Nanobody mutations against an XRE family transcriptional regulator

An aspartate on one helix, which takes hydrogen bonds from the backbone of a nanobody loop, marks this site on a bacterial transcriptional regulator of the XRE family. All structures here are computed, so read every binding outcome as a prediction rather than a measurement.

Target sequence: MDTRARIAWNLRQLRSTLGVTQENLAVDANIDRTVVSDLERGRHNASIDLLDRLATALAVDIAVLFAEPDPTDPRPTPLRPGRKATK

Starting nanobody: ELQLVESGGGLVQAGGSLTVSCAASGDTSRILIMGWSRQAPGKERELVAEIRRYSPPIYADTVKGRFTISRDNAKNTLYLQMNSLKPEDTAMYYCAARLIGFGDGYLHWGQGTQVTVSG

Backbone model:
């Protein structure tokens, strides 16, 4: 698994566990939602500063974004669309 | 909306101990971070301790080993146990929370509780 795929997986896992939608994260990290979507698809070349903003927004150490995924971990349950956030 | 109410402040002798509490009510389900900051007269407000869901707590260097932050999720209450208190710990202690989806720079603050360490 390359670094982009690793970050994408860890980001999805963290958001799901914390109950943070892509829109919540975009607001909290002060970035476009499309950047979050592209990161989670492995299609974005994230700068060090972008990763810092994401880690800060999720209240985790940046090392968590680089952690080796445990293949036995359950896949993150997709969050429901941000029903409260859209209203 | 989120309300944060601190309590437990007071006067204590140097070397003594004190616990301050912060009761959270209202929109508590979106709290991502909670913490304590303090402001002494004539100084800027400084972070004392911060508790996160999936990382160890963070402490200011000046309080490490003396202060312990904890949270009772069932009561939505944040605690700061302060041991080996010193006169320089005298300050107004503020509870703060960051909510999911408001931006990482936006904090909700309580009104504060005064801690005075004499002697």
């Amino acid at each position: 698994m390359d670094t982009r795929a690793r970050i994408a997986w860890n980001l999805r896992q963290l958001r799901s566990t914390l109950g943070v939608t892509q829109e919540n994260l975009a607001v909290d990290a002060n970035i476009d939602r499309t950047v979050v979507s592209d990161l989670e698809r492995g299609r974005h070349n994230a700068s060090i500063d972008l990763l810092d903003r994401l880690a800060t927004a999720l209240a985790v150490d940046i090392a968590v974004l680089f952690a080796e995924p445990d293949p036995t971990d359950p896949r993150p349950t997709p969050l429901r669309p941000g029903r409260k956030a859209t209203k | 909306e989120l309300q944060l109410v601190e309590s437990g402040g007071g006067l204590v002798q140097a070397g003594g101990s004190l616990t301050v509490s912060c009761a959270a009510s209202g929109d508590t389900s979106r709290i991502l971070i909670m913490g304590w900051s303090r402001q002494a007269p004539g100084k800027e407000r400084e972070l004392v301790a911060e508790i996160r869901r999936y990382s160890p707590p963070i402490y200011a260097d000046t309080v490490k080993g003396r202060f312990t932050i904890s949270r009772d999720n069932a009561k939505n209450t944040l605690y700061l146990q302060m041991n080996s208190l010193k006169p320089e710990d005298t300050a107004m202690y503020y509870c703060a929370a960051r909510l999911i989806g408001f931006g990482d720079g936006y904090l909700h603050w309580g009104q504060g509780t005064q801690v005075t360490v004499s002697g």

Numbering runs sequentially along each chain. The binder's CDR3 backbone, from G101 to D104, bonds to that aspartate, target D28, while CDR1 and CDR2 rest around target L18 and A59. Each step mutates the parent sequence, meaning the best binder so far.

Problem 1. Do F102E and G103A together improve predicted affinity for the target?

Solution. No, predicted affinity drops. Both original residues bond to target D28 through their backbones, and the variant has no reliable pose. Glutamate may repel the aspartate, or alanine may restrict a turn that needs glycine's flexibility.

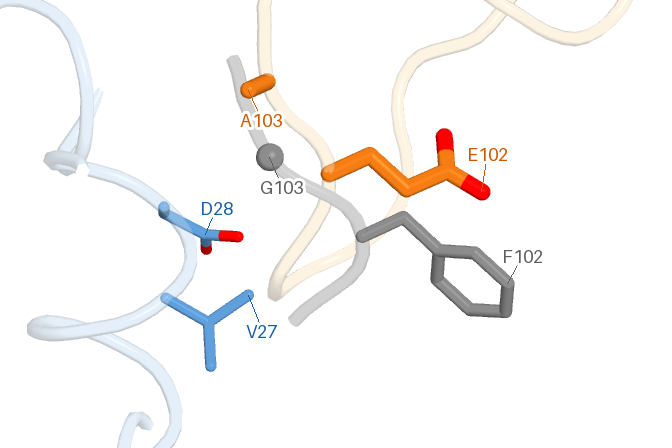
F102E and G103A near target V27 and D28, with old side chains gray, new ones orange and target residues blue. These views use one predicted model apiece and draw its polar contacts as dashes; the discussion ignores those that don't recur across predictions.

Problem 2. Would the R53V, S55I variant be expected to bind less well than the parent sequence?

Solution. Yes, less well. In the parent's CDR2, R53 lies against target L18 and S55 grazes target A59, V60 and D61. The variant cannot be placed with confidence, so the cause stays open.

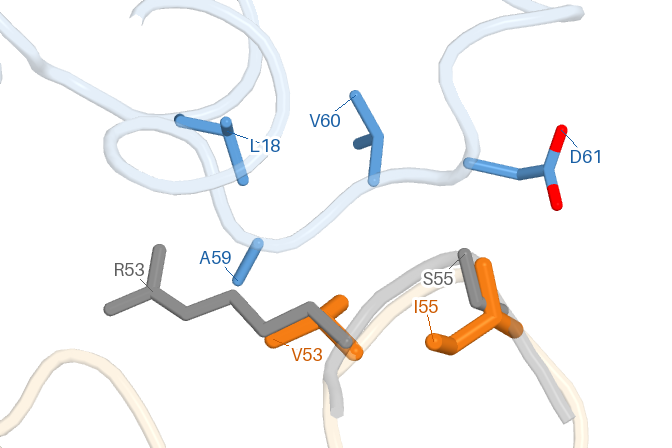
R53V and S55I beside target L18, A59, V60 and D61.

Problem 3. How does the R52I, L99Y variant fare against the parent sequence?

Solution. It fares worse in the prediction. Binder R52 only brushes target A59, as binder L99 does target D28. Such light contacts do not explain why the variant lacks a dependable pose.

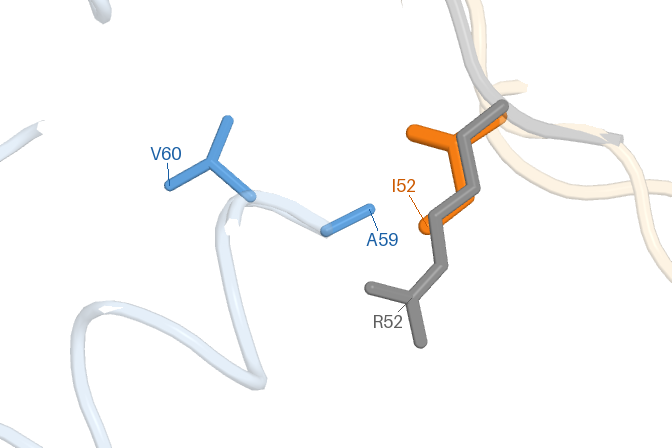
R52I beside target A59 and V60.

Problem 4. Is the G103I, D104A variant better, worse or the same for predicted binding?

Solution. Worse. Both parent residues make backbone hydrogen bonds with target D28, and no clear pose emerges after the change. A branched isoleucine may be unable to follow the path glycine takes.

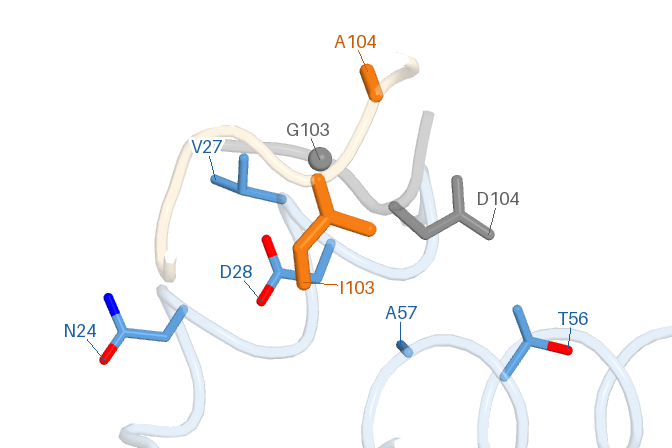
G103I and D104A near target N24, V27, D28, T56 and A57.

Problem 5. Does combining R53Y with Y54V improve modelled affinity?

Solution. No, modelled affinity drops. Binder R53 and Y54 both cover target L18, with Y54 also reaching target T17. The variant's placement is uncertain, perhaps because moving the ring along the loop spoils that fit.

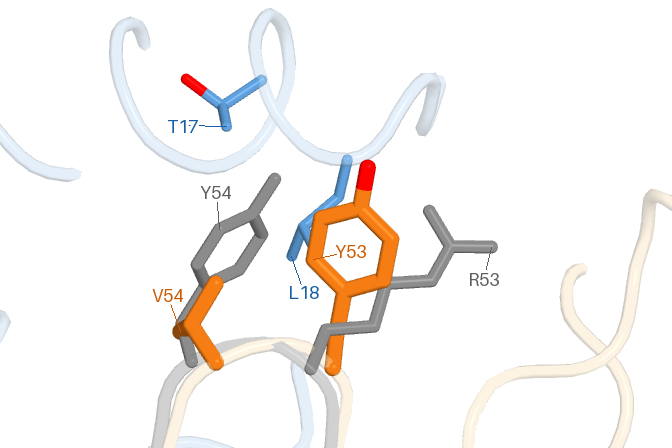
R53Y and Y54V beside target T17 and L18.

Problem 6. Would the F102Y, D104A variant bind less well than the parent sequence?

Solution. No, it is predicted to bind far better, and it becomes the parent sequence. Both positions keep their backbone bonds to target D28, so the contacts alone do not explain the gain. Removing a negative charge near that aspartate may relieve repulsion, though the new tyrosine could also contribute. D104A appears in step 4 too, which casts suspicion on its partner there, G103I.

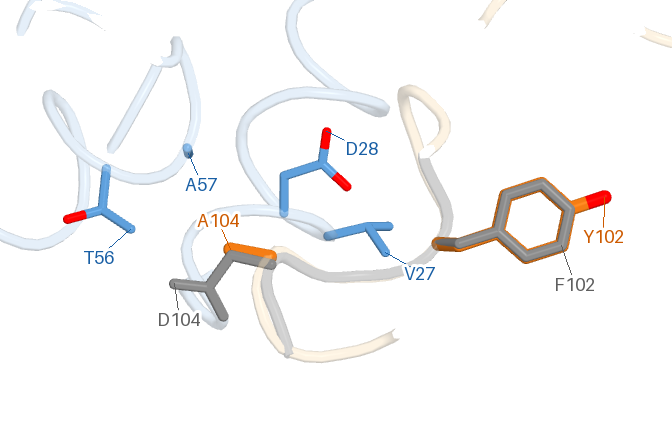
F102Y and D104A near target V27, D28, T56 and A57.

Problem 7. How does the R98N, G101A variant fare against the target?

Solution. It fares far worse in the model. Binder R98 bonds to the backbone of target T56 and A57, and the backbone of binder G101 bonds to target D28. The variant has no trustworthy pose. Asparagine may fall short of arginine's reach, and alanine may crowd the turn.

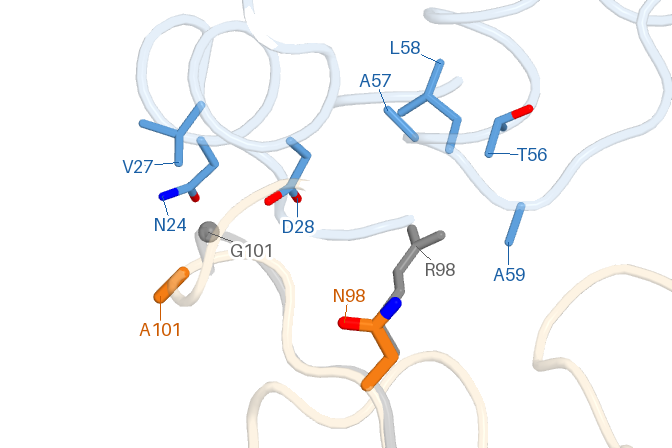
R98N and G101A near target D28, T56 and A57.

Problem 8. Is predicted binding better, worse or the same with S29N and Y54L?

Solution. Better, and both mutations carry forward. Binder position 29 makes no lasting target contact before or after. L54 keeps tyrosine's contacts with target T17 and L18 and adds target V60, suggesting that an aliphatic side chain settles more fully into this nonpolar patch.

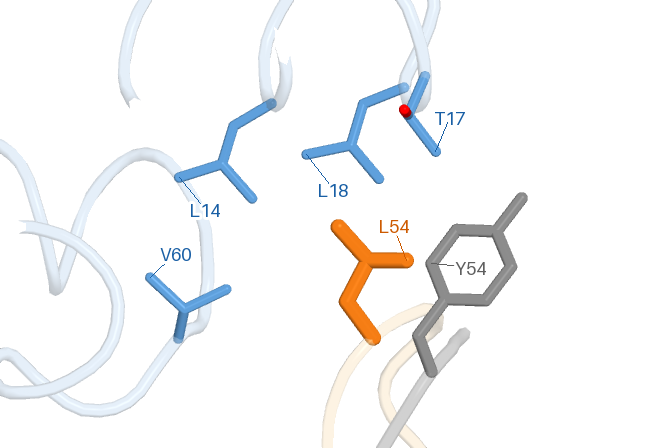
Y54L among target L14, T17, L18 and V60.

Problem 9. Do R53V and Y102V improve computed affinity?

Solution. No, computed affinity drops. By now binder R53 both rests on target L18 and hydrogen bonds to its backbone. Valine keeps only the packing, as its side chain has no donor. Binder V102 retains the backbone bond to target D28, so the lost bond at 53 is a plausible cause, although losing the ring at 102 may also count.

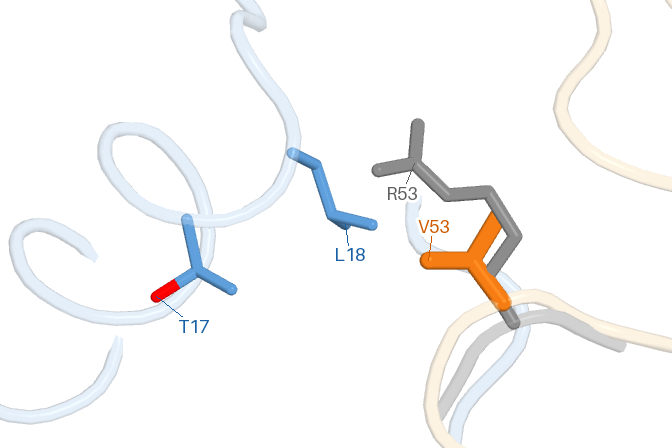
R53V beside target T17 and L18.

Problem 10. Would the L32K, L54Q variant be expected to bind less well?

Solution. Yes, far less well. Binder L32 nestles against target L18, L58 and A59, and binder L54 against target T17, L18 and V60. Their replacements yield no convincing pose, probably because burying charged or polar groups on this greasy surface is costly.

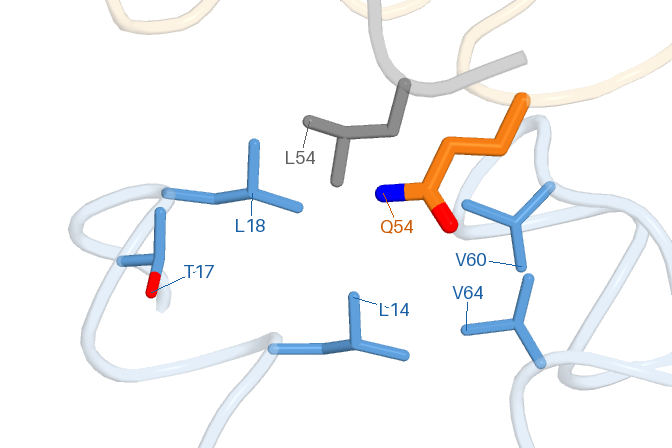
L54Q among target L14, T17, L18, V60 and V64.

Problem 11. Briefly, how does the I33A, L54I variant fare?

Solution. It fares better in the prediction and becomes the parent sequence. Binder I54 trades target T17 for the more hydrophobic L14 while keeping L18 and V60. Binder A33 only skims target A59, where isoleucine makes firm contact.

Elsewhere, binder R52 gains a salt bridge to target D61, and binder S55 gains contact with target V60 and a bond to the D61 backbone. Binder R98 lets go of target A57. The two mutations may jointly let CDR2 sit closer.

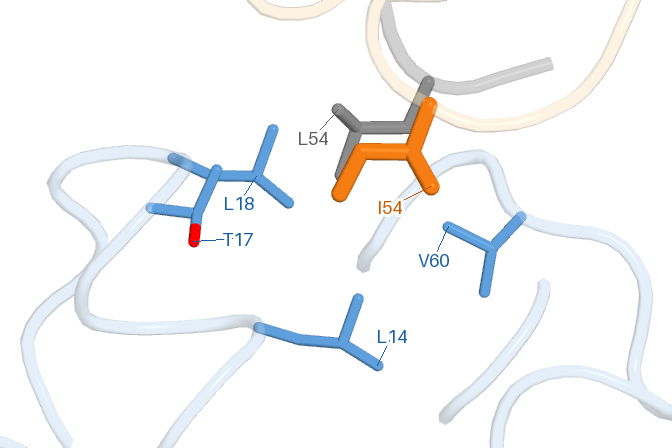
L54I among target L14, T17, L18 and V60.

Problem 12. Is the R52H, I54E variant better, worse or the same for modelled binding?

Solution. Far worse. No reliable pose remains. Histidine is shorter than arginine and mostly neutral, so it likely gives up the salt bridge to target D61, while glutamate would bring a charge against target L14, L18 and V60.

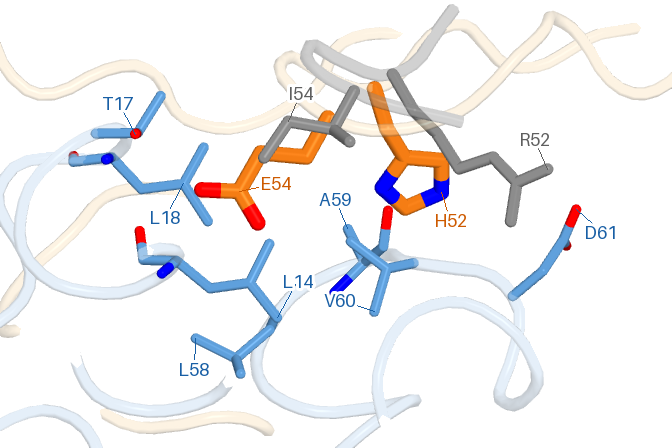
R52H and I54E near target L14, L18, A59, V60 and D61.

Problem 13. Does pairing Y102Q with G103I improve predicted affinity?

Solution. No, predicted affinity drops sharply. Binder Q102 keeps its backbone bond to target D28, but I103 merely presses against the aspartate that glycine bonds to. The pose shifts, and the bonds from binder A104 to target D28 and from binder R98 to target T56 disappear. As in steps 1 and 4, a side chain at 103 may distort the loop.

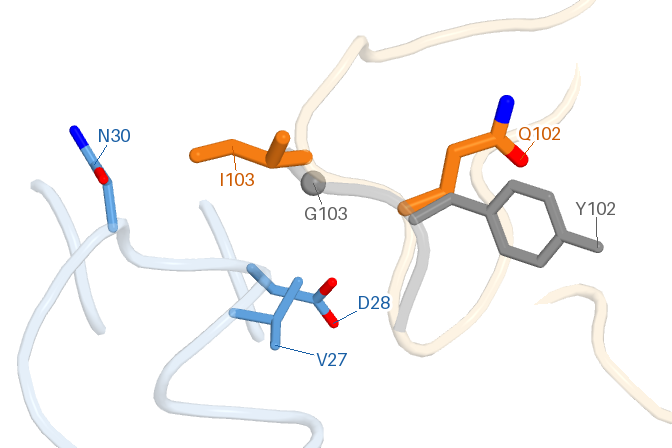
Y102Q and G103I near target V27, D28 and N30.

Problem 14. Would the I54Q, A104K variant bind less well than the parent sequence?

Solution. Yes, it is predicted to bind far less well. Its placement is unresolved. Glutamine would put a polar amide where isoleucine meets target L14, L18 and V60, and a long lysine might disturb alanine's backbone bond to target D28 despite its complementary charge.

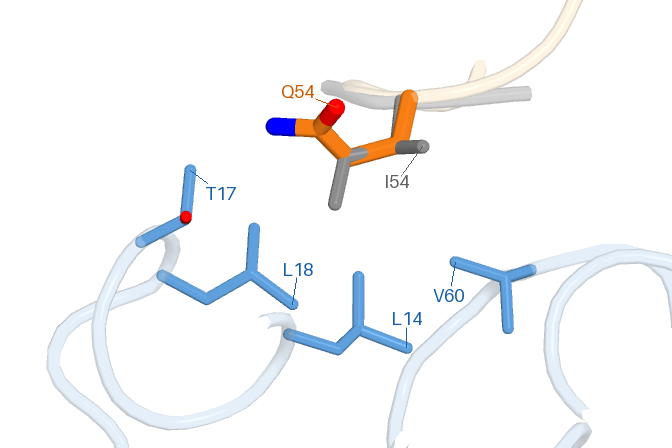
I54Q among target L14, T17, L18 and V60.

Problem 15. How does the R52Y, I54L variant fare by comparison?

Solution. It fares worse in the model. Binder Y52 still touches target A59 but cannot form arginine's salt bridge with target D61, and L54 returns from target L14 to T17. Binder S55 stops packing against target V60 and D61, and binder R98 loses its bond to target T56. Much of the fit gained in step 11 seems undone.

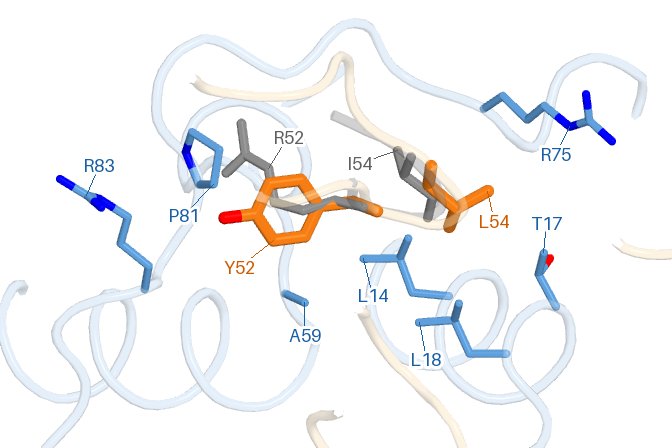
R52Y and I54L near target L14, T17, L18 and A59.

Problem 16. Is computed binding better, worse or the same with L32K and I54V?

Solution. Far worse. Binder V54 keeps isoleucine's partners, target L14, L18 and V60. K32 abandons leucine's place on target L18, L58 and A59 for a salt bridge to target D28 and a bond to the A57 backbone, while binder R98 loses its bond to target T56. The new polar contacts apparently cannot repay the lost packing, though the smaller valine may share the blame.

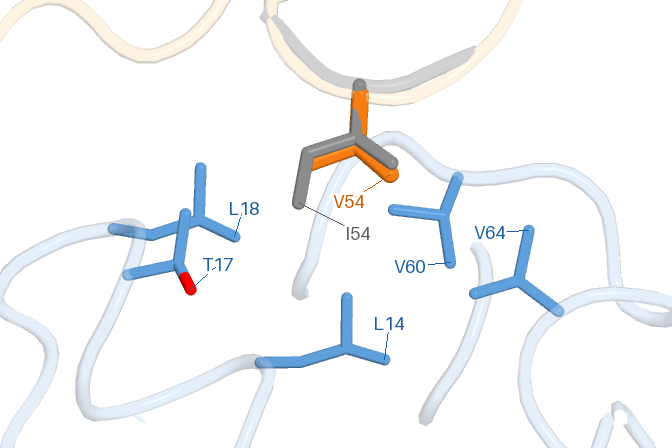
I54V among target L14, T17, L18, V60 and V64.

Problem 17. Do A33I and G101S improve modelled affinity?

Solution. No, modelled affinity falls steeply. In the parent, A33 grazes target A59 and the G101 backbone bonds to target D28, whereas the variant has no settled pose. Earlier parents accommodate I33, so losing glycine is the likelier cause, consistent with step 7.

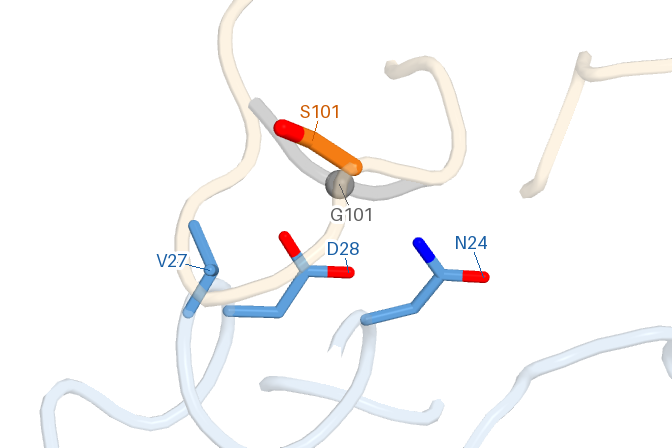
G101S near target N24, V27 and D28.

Problem 18. Would the S55I, A104K variant be expected to bind less well?

Solution. Yes, far less well. Binder S55 fits against target V60 and D61 and bonds to the D61 backbone, while binder A104 bonds backbone to backbone with target D28. The variant cannot be placed reliably, and either larger residue may crowd its position.

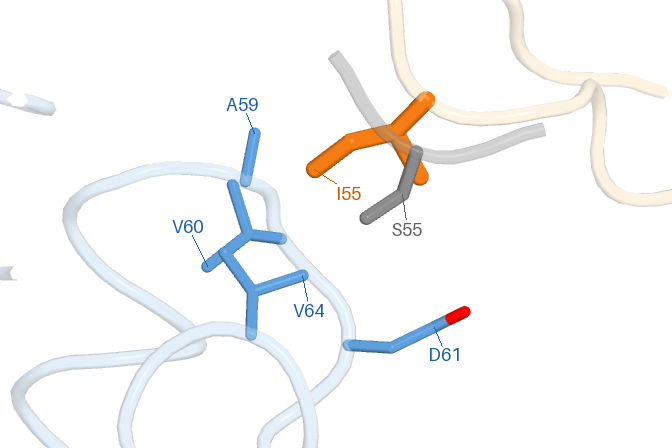
S55I beside target A59, V60, D61 and V64.

The best design overall comes from step 11. It differs from the start by S29N, I33A, Y54I, F102Y and D104A, and is predicted to bind far better, with a confidently modelled interface.

Final sequence: ELQLVESGGGLVQAGGSLTVSCAASGDTNRILAMGWSRQAPGKERELVAEIRRISPPIYADTVKGRFTISRDNAKNTLYLQMNSLKPEDTAMYYCAARLIGYGAGYLHWGQGTQVTVSG

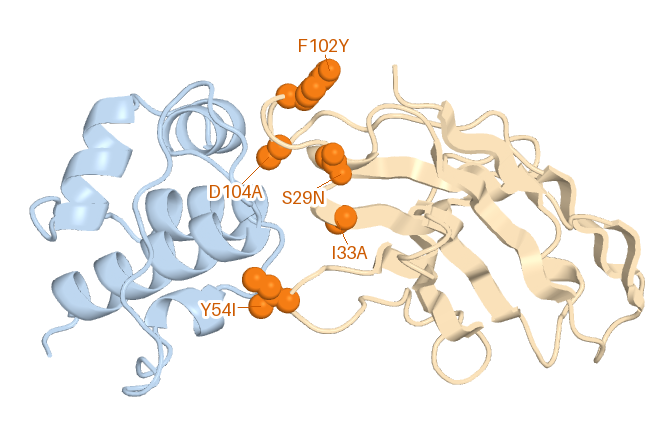
The whole final complex, with the target pale blue, the binder pale orange and side chains that differ from the start as orange spheres.

Because the mutations come in pairs, preferences at single positions are inferences. The predictions favor aliphatic side chains on the target's nonpolar patch: leucine at binder position 32 against target L18, L58 and A59, and isoleucine at 54 against target L14, L18 and V60, paired with a small alanine at 33. Around the patch, they favor binder R52 and a small, polar S55 facing target D61, with binder R53 bonding to the backbone of target T17 and L18, and binder R98 to that of target T56.

In CDR3, the favored design rests I100 on target V20 and N24 and offers its backbone to target D28, with glycines at 101 and 103, tyrosine at 102 and a small, neutral residue at 104. The predictions argue against polar or charged residues at binder positions 32 and 54, added bulk at 55 and 104, and replacing the interface arginines or either of those glycines.